Target: DUF4286 domain-containing protein, from Flavobacteriales: MKYGQIFSYRLEFNSKEEYMEKWVKPYAEPIAKVSGLISKVWMSNHEDLYSSFYLWETKEDLDNFMNSPIVAELAQLPFVKDLNIVSIPVVNEASEITRGI

Starting design, an antibody Fv (HC and LC, each numbered sequentially from its first residue): VH: QVQLVQSGAEVKKPGASVKVSCRASGYTSDRFAASWVRQAPGQGLEWMGWIIPVDGFTDYSQKLQGRVTMTTDTSTNTVYMELRTLQSDDTAVYYCARPEVSDGDELDVDLMDVWGQGTTVTVSS VL: DVVMTQSPLSLPVTLGQPASISCRSSQSLLSLLGKYYLNWFQQGPGQSPRRLIYKASNRASGVPDRFSGSGSGTDFTLKISRVEAEDVGVYYCMQDVKARLTFGGGTKVEIK

The two are predicted to dock like this:
């Protein structure tokens, strides 16, 4: 069963350039290699709203990621605050209609 | 058990520099941020800055900006703090501190769970 | 930077009696998730600091339940319900609402 996952957080950054340098550049390629990750969408207004959406092949893949060194590292970064994570099963039939899967 | 082991005591003259090392032992992760905190004799704790070992990114307290440099050697799981242009009021115990990840714990990690033993730096003429 | 102010600076206490330490921040420590980014540390004589409380009211692992934290906004309190001899030392509050961390000036607890 596919799972959706939403990370919401605050980043202590002053610009889009800092976001790309300190957040995207160090983590995008390692995350892209995680087993069972179908896609990740990075979302930000580069002010006070930051979020990421992950689509997973299985709950097990999601759980393995949650226990991974990557998540442990992200959680301890001094500029990452208010990290909140919600994981929800995908409604396959509806999501296929809208090309979400 | 996770331990942070710091380099030994130093005696310096005003105008010199000091470089203190902090090595994690008994702990396998070398990716966590490290903070440096100092304490002058009879005084409180003063945060100096942090470094992220993987990327080398740093931020320093406003008071010490320009005089402090933090670096890392990820191959030996060691971080360094260098303080330049030493004055007598830099006499202090210098601590490193790092997070510790607990099983099943919150994702909001405390940056200062594990502390080193401290390194005494004495600046005297 | 966020300024942290503690009171009292020195707190002589009687064994078995309660103790209370105050910490005030120059700005709100409230998160978007409704948590307070306020920590308490304890430093015994000749020792490195150790974390007692995180997020204003949560005890760190291994911390006795006689320690409790409370507060909101800019005003926070650490309480010891019954002081024991091992509680002697200096207590510091610290904010981590910002990436640049700051400590309070400390409160020395000693047995009178």
């Amino acid at each position: 069963m596919k799972y959706g996952q939403i990370f919401s957080y605050r980043l202590e950054f002053n610009s889009k350039e800092e976001y790309m340098e300190k957040w995207v550049k160090p983590y995008a390629e390692p995350i892209a290699k995680v087993s069972g990750l179908i896609s990740k969408v990075w979302m930000s207004n580069h002010e006070d709203l930051y979020s990421s959406f992950y689509l997973w092949e299985t709950k097990e893949d999601l759980d393995n990621f949650m226990n991974s060194p990557i998540v442990a590292e992200l959680a301890q970064l001094p500029f990452v605050k208010d990290l909140n994570i919600v994981s929800i099963p995908v409604v396959n039939e509806a999501s296929e209609i809208t090309r979400g899967i | 058990q996770v331990q942070l082991v710091q380099s030994g005591a130093e005696v310096k003259k005003p105008g010199a520099s000091v470089k203190v090392s902090c090595r994690a032992s008994g702990y396998t992760s070398d990716r966590f941020a490290a903070s440096w905190v100092r304490q002058a004799p009879g005084q409180g704790l003063e945060w100096m800055g942090w470094i992220i070992p993987v990327d080398g990114f740093t931020d320093y307290s406003q008071k010490l900006q320009g005089r402090v440099t933090m670096t890392t050697d990820t191959s030996t799981n060691t971080v360094y703090m260098e303080l330049r242009t030493l004055q007598s009021d830099d006499t202090a115990v210098y601590y490193c501190a790092r997070p510790e990840v607990s099983d099943g714990d919150e994702l909001d990690v405390d940056l200062m769970d594990v502390w080193g033993q401290g390194t005494t730096v004495t600046v005297s003429s | 930077d966020v300024v942290m102010t503690q009171s009292p600076l020195s707190l002589p206490v009687t064994l078995g009696q309660p103790a209370s330490i105050s910490c005030r921040s120059s700005q709100s420590l409230l998160s978007l998730l409704g948590k307070y980014y306020l920590n308490w540390f304890q430093q015994g004589p000749g020792q490195s600091p150790r974390r007692l409380i995180y997020k204003a009211s949560n005890r760190a692992s291994g911390v006795p339940d006689r320690f409790s934290g409370s507060g909101s906004g800019t005003d926070f309190t650490l309480k010891i319900s019954r002081v024991e001899a091992e509680d002697v030392g200096v207590y510091y509050c610290m904010q981590d609402v910002k990436a640049r961390l700051t400590f309070g000036g400390g409160t020395k607890v000693e047995i009178k």

Structures and binding outcomes alike are computed here, not measured, so every effect described below is an inference.

## Mutant 1: HC D108→Q/V109→I, LC D96→S

Three substitutions were made in the CDR3 loops. In the starting design, the first template, HC D108 lay at the edge of the interface, near the target's L83. HC V109 rested against target A75 and Q76, and LC D96 hydrogen-bonded through its backbone to target K81.

Predicted binding was greatly reduced, and the template was kept. The model could not place this mutant reliably, so its new contacts are unknown. One possible factor is the loss of two acidic side chains from a binder facing the basic K81, but the three changes cannot be separated.

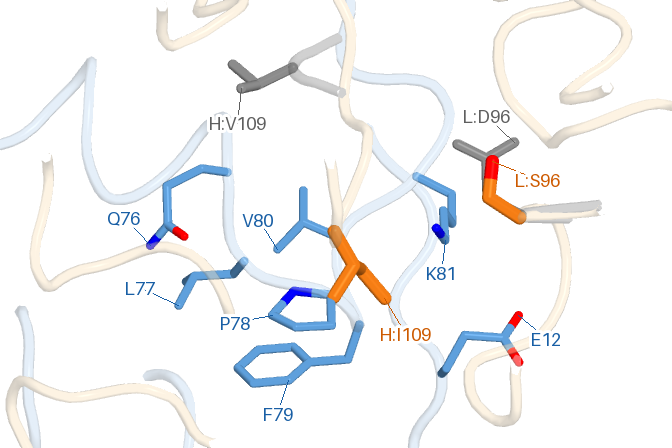
HC V109→I and LC D96→S, laid onto the earlier design's pose, with target residues E12, Q76, L77, P78, F79, V80 and K81; the old side chains are gray, the new ones orange and the target's residues blue. These views use one predicted model apiece and draw its polar contacts as dashes; the description keeps to bonds found in a majority of the models.

## Mutant 2: HC F57→V/L111→I, LC Y37→L

HC F57, in CDR-H2, covered target E21 and K22, while HC L111, in CDR-H3, sat against target P78. LC Y37, in CDR-L1, lay along target K81 and D82, and its side chain hydrogen-bonded to both the backbone and the side chain of D82.

This was a far poorer predicted binder, and the template stayed in place. No trustworthy pose came out, so nothing can be said about the new contacts. Leucine cannot form the hydrogen bonds that tyrosine made to D82, which may account for part of the loss.

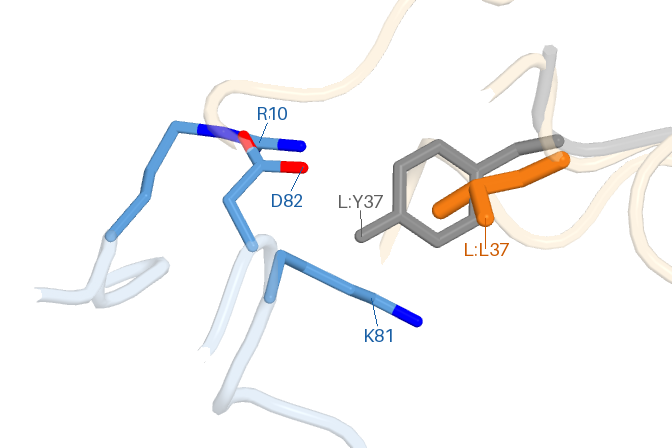
LC Y37→L, laid onto the earlier design's pose, with target residues R10, K81 and D82.

## Mutant 3: HC D55→K/F57→L, LC L33→I

HC D55 touched target P26, next to the patch of E21 and K22 covered by HC F57. On the other chain, LC L33 packed against target D82 and N84.

The mutant was predicted to bind worse, and the template did not change. Its pose was again too uncertain to interpret. Leucine is smaller than phenylalanine and has no aromatic ring, so weaker cover over E21 and K22 is one plausible cause among three.

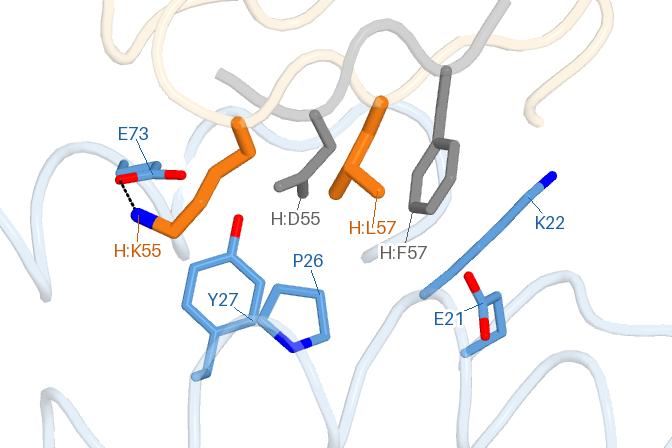
HC D55→K and F57→L, with target residues E21, K22, P26, Y27 and E73.

## Mutant 4: LC V97→Q

This single substitution was in CDR-L3, where V97 hydrogen-bonded through its backbone to the target's R10. The valine side chain itself was nonpolar.

Predicted binding was improved, and this mutant became the template. Q97 kept the backbone hydrogen bond, while LC S31 lost its hydrogen bond to target D82. The listed contacts therefore do not explain the gain. A polar side chain probably suits the surroundings of charged R10 better than valine does.

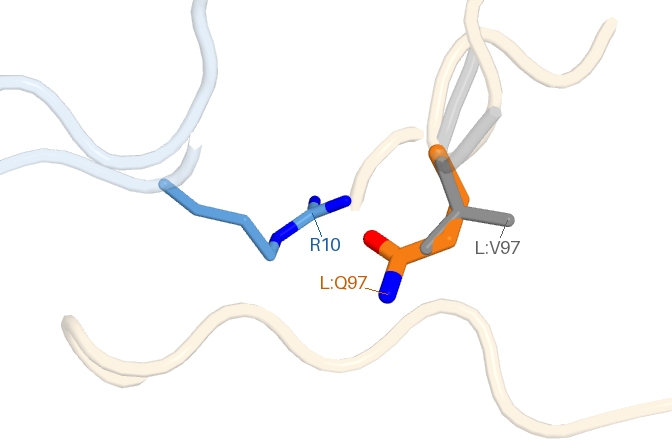
LC V97→Q, with target residue R10.

## Mutant 5: HC F32→Y, LC Y37→L/A99→F

In the new template, HC F32 in CDR-H1 lay against target A72, E73 and Q76. LC Y37 packed on target K81 and held D82 by hydrogen bonds to its backbone and side chain. LC A99, in CDR-L3, bonded through its backbone to target E12.

The combination was predicted to be very harmful, so the template was retained. The pose was unreliable, leaving the cause open. As in mutant 2, losing the tyrosine's hydrogen-bonding group may have contributed, and the much larger phenylalanine at LC 99 may not have fitted.

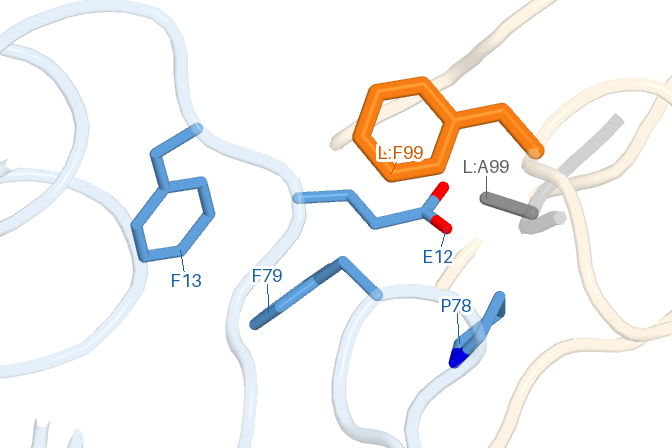
LC A99→F, laid onto the earlier design's pose, with target residues E12, F13, P78 and F79.

## Mutant 6: HC R31→N/I52→T/D55→H

HC R31 formed a salt bridge with target E73, touched Y27, and hydrogen-bonded to the backbone of P26 through its side chain and to Q76 through its own backbone. HC I52 covered target L77, P78 and F79, and HC D55 touched P26.

Predicted affinity was much higher, and this mutant became the template. N31 kept only the backbone bond to Q76, and T52 kept only L77. H55 touched P26 and Y27 and hydrogen-bonded to E73. Nearby, HC W50 gained F79 and HC P53 gained E73 and Q76, while HC F32 lost its target contacts. Replacing an acidic side chain near acidic E73 with histidine is a likely benefit, though the three substitutions share the credit.

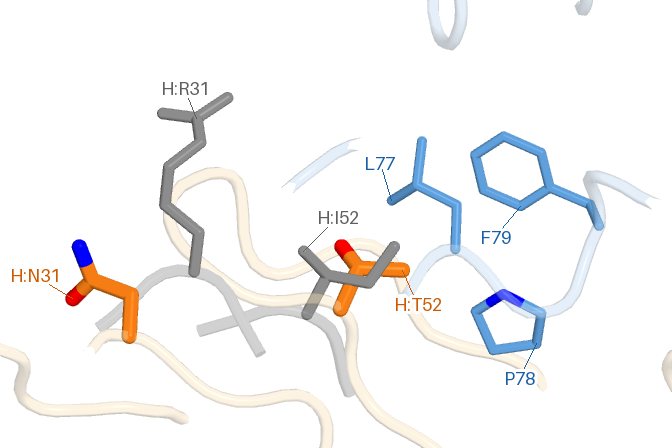
HC R31→N and I52→T, with the old binder laid onto the new pose, and target residues L77, P78 and F79.

## Mutant 7: HC P53→K

HC P53, in CDR-H2, packed against target E73 and Q76. Lysine brought a long, positively charged side chain to the same spot, close to an acidic residue.

Predicted binding was greatly reduced, and the template stood. K53 made no lasting contact with the target, not even with E73. HC F32, A33 and V109 picked up contacts with Q76 or P78, but HC P99 lost Q76 and LC A99 lost both E12 and P78. The compact, nonpolar proline appears to suit this position better than a flexible charged chain.

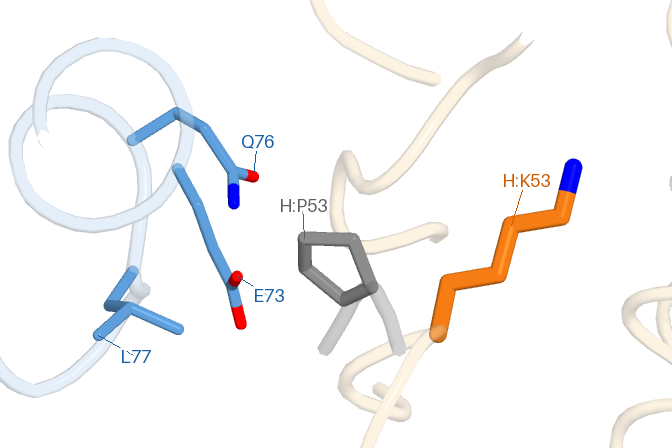
HC P53→K, with target residues E73, Q76 and L77.

## Mutant 8: HC F57→L

Here F57→L was tested alone. In the template, the phenylalanine packed on target K22 and P26.

It was a poorer predicted binder, and the template was unchanged. L57 held K22 and reached F79 but lost P26, while HC H55 gained a hydrogen bond to the backbone of P26. The new contacts did not make up for the loss, probably because leucine lacks the broad aromatic face of phenylalanine.

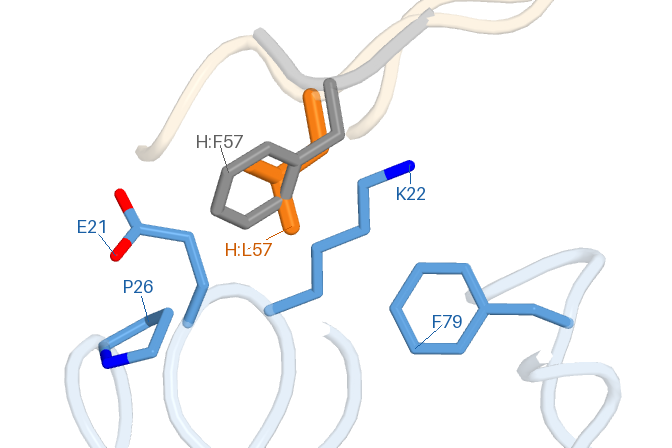
HC F57→L, with target residues E21, K22, P26 and F79.

## Mutant 9: HC L111→P, LC L32→Q/D96→R

HC L111 lay against target P78. LC L32 packed on target D82 and bonded to it through its backbone, and LC D96 made a backbone hydrogen bond to target K81.

The set was predicted to be harmful, and the template was kept. P111 lost its contact, and Q32 was left with only marginal contact with R10 and D82. R96 kept the backbone bond but placed a positive charge near positive K81, where repulsion is likely. LC Y37 also lost K81 and its bond to the D82 backbone.

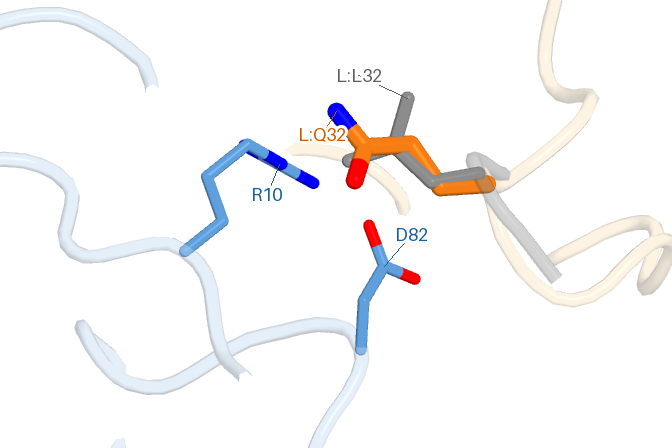
LC L32→Q, with target residues R10 and D82.

## Mutant 10: HC L111→M, LC K98→H/A99→Y

HC L111 again covered target P78. LC K98 packed on target E12 but sat near R10, which has the same charge. LC A99 touched P78 and bonded to E12 through its backbone.

Predicted affinity was far lower, and the template remained. M111 kept P78, but H98 had only a slight contact with E12, and Y99 exchanged P78 for E12. HC L107 gained V71, A75 and L83, yet HC N31 lost its bond to Q76, and LC L32 and L33 lost contacts with D82 and N84. The bulk of tyrosine at LC 99 may have disturbed the fit.

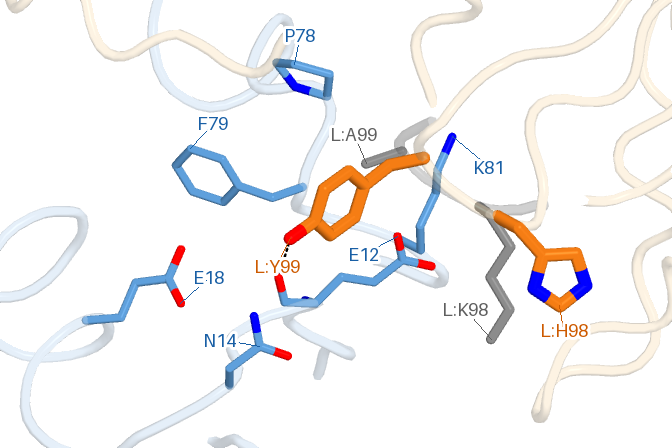
LC K98→H and A99→Y, with target residues E12, N14, E18, P78, F79 and K81.

## Mutant 11: HC N31→R/V54→Y/L107→Y

HC N31 made its backbone hydrogen bond to target Q76, HC V54 packed on target E73, and HC L107 lay against target I85. The first substitution restored the starting design's arginine.

This mutant was predicted to bind much worse, so the template carried on. R31 had only a faint contact with Q76 and did not re-form the salt bridge to E73. Y54 kept E73, and Y107 held I85 and added L83. LC A99 lost P78. These modest shifts do not explain so large a drop.

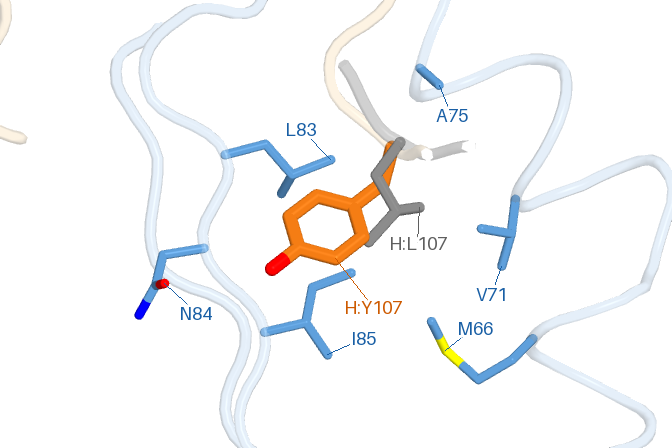
HC L107→Y, with target residues M66, V71, A75, L83, N84 and I85.

## Mutant 12: HC F57→L, LC D96→Y/A99→G

F57→L returned, now with two CDR-L3 substitutions. HC F57 packed on target K22 and P26, LC D96 bonded through its backbone to K81, and LC A99 bonded likewise to E12 while touching P78.

Predicted binding dropped sharply, and the template was not replaced. The mutant's pose could not be trusted. F57→L alone had been less damaging, so the light-chain changes, or their combination with it, probably added harm. Glycine also removes the small nonpolar side chain that alanine offers P78.

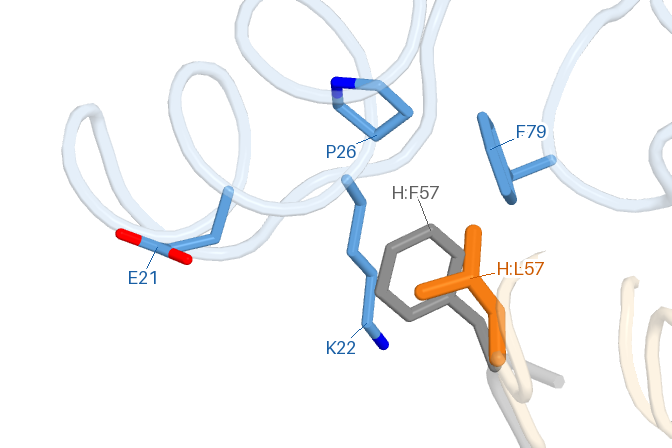
HC F57→L, with target residues E21, K22, P26 and F79.

## Mutant 13: HC N31→S/A33→Y, LC Y37→K

HC N31 and A33 each bonded through their backbones to target Q76. LC Y37 packed on target K81 and hydrogen-bonded to the backbone and side chain of D82.

Predicted binding was essentially unchanged, and the template was kept. S31 had only a weak contact with Q76, and K37 had no stable one. Y33 kept its backbone bond and packed on Q76 and P78. HC T52, F57 and L111 gained contacts, while LC Q97 lost a hydrogen bond to R10. The larger aromatic surface at HC 33 may have offset the loss of Y37.

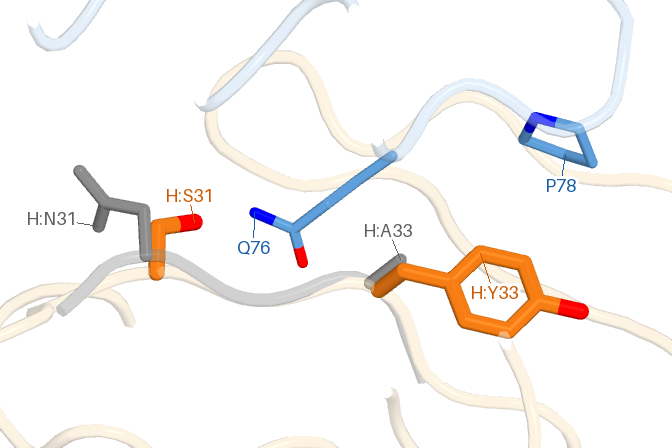
HC N31→S and A33→Y, with target residues Q76 and P78.

## Mutant 14: HC D105→I, LC L33→D/D96→E

HC D105 had no stable target contact. LC L33 packed on target D82 and N84, and LC D96 held K81 through its backbone.

The mutant was a far poorer predicted binder, and the template stayed. I105 reached target N67, and E96 kept the bond to K81. D33, however, faced D82 with the same negative charge, and LC Y37 lost all its contacts with K81 and D82. Repulsion between the two acids is the likeliest reason.

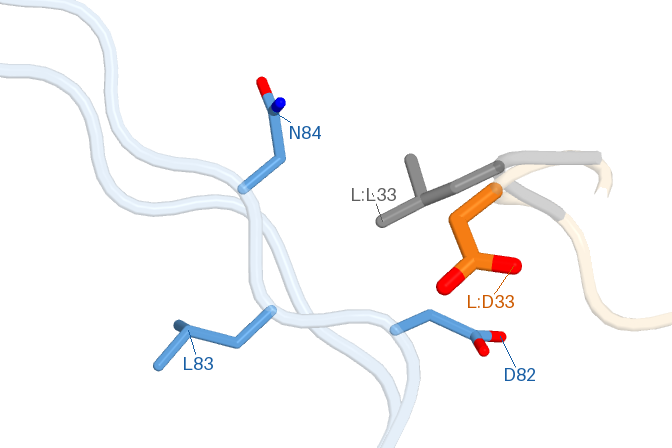
LC L33→D, with target residues D82, L83 and N84.

## Mutant 15: HC D105→E, LC S31→L/L33→I

HC D105 was again without a stable contact. LC S31 lay at the margin of target D82, and LC L33 packed on D82 and N84.

Predicted binding was much reduced, and the template held. E105 still touched nothing steadily. L31 packed on D82, but I33 lost its contacts, LC L32 lost its packing and backbone bond to D82, and LC A99 lost P78. A nonpolar leucine is a poor match for charged D82, which may have helped unsettle this loop.

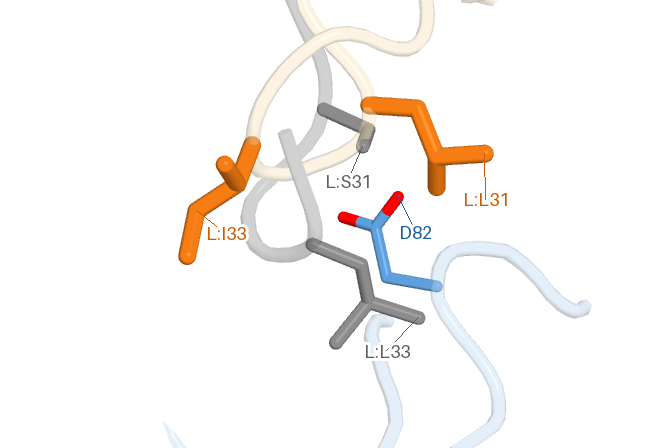
LC S31→L and L33→I, with the old binder laid onto the new pose, and target residue D82.

## Final design

The best design overall was mutant 6, which carries HC R31→N/I52→T/D55→H and LC V97→Q. It was predicted to bind far better than the starting design.

Final design: VH: QVQLVQSGAEVKKPGASVKVSCRASGYTSDNFAASWVRQAPGQGLEWMGWITPVHGFTDYSQKLQGRVTMTTDTSTNTVYMELRTLQSDDTAVYYCARPEVSDGDELDVDLMDVWGQGTTVTVSS VL: DVVMTQSPLSLPVTLGQPASISCRSSQSLLSLLGKYYLNWFQQGPGQSPRRLIYKASNRASGVPDRFSGSGSGTDFTLKISRVEAEDVGVYYCMQDQKARLTFGGGTKVEIK

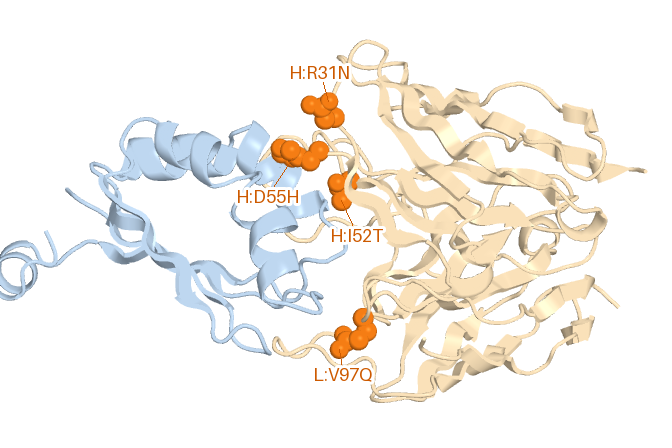
The whole final complex, with the target pale blue, the binder pale orange and the side chains that differ from the start shown as orange spheres.

## What this target wants from a binder

The clearest lessons come from single substitutions. The predictions favor a compact, nonpolar proline at HC 53, against target E73 and Q76, where lysine was strongly unfavorable. They favor phenylalanine at HC 57, over K22 and P26, since leucine alone was worse. At LC 97, near R10, they favor polar glutamine over valine.

The large predicted gain from asparagine, threonine and histidine at HC 31, 52 and 55 belongs to the set. Histidine's hydrogen bond to E73 makes it a sensible choice at HC 55, but its separate effect is unknown. The same gain shows that the arginine salt bridge to E73 could be given up in that context.

Around D82, the predictions favor keeping leucine at LC 32 and 33. Every mutant that changed either one did worse, though always alongside other changes. An acid at LC 33 is best avoided because it faces D82. Tyrosine at LC 37 makes useful hydrogen bonds, and both sets that replaced it with leucine fared badly. It is not strictly required, however, since lysine was tolerated alongside tyrosine at HC 33.

Small alanine at LC 99 is the cautious choice near E12 and P78, as phenylalanine, tyrosine and glycine all appeared in much worse sets. Leucine at HC 111 suits P78, with the same reservation. At LC 96 the contact with K81 runs through the backbone, so the side chain's role is less certain, but a positive charge there risks repulsion. Contact counts alone are a weak guide: several mutants gained contacts and were still predicted to bind worse.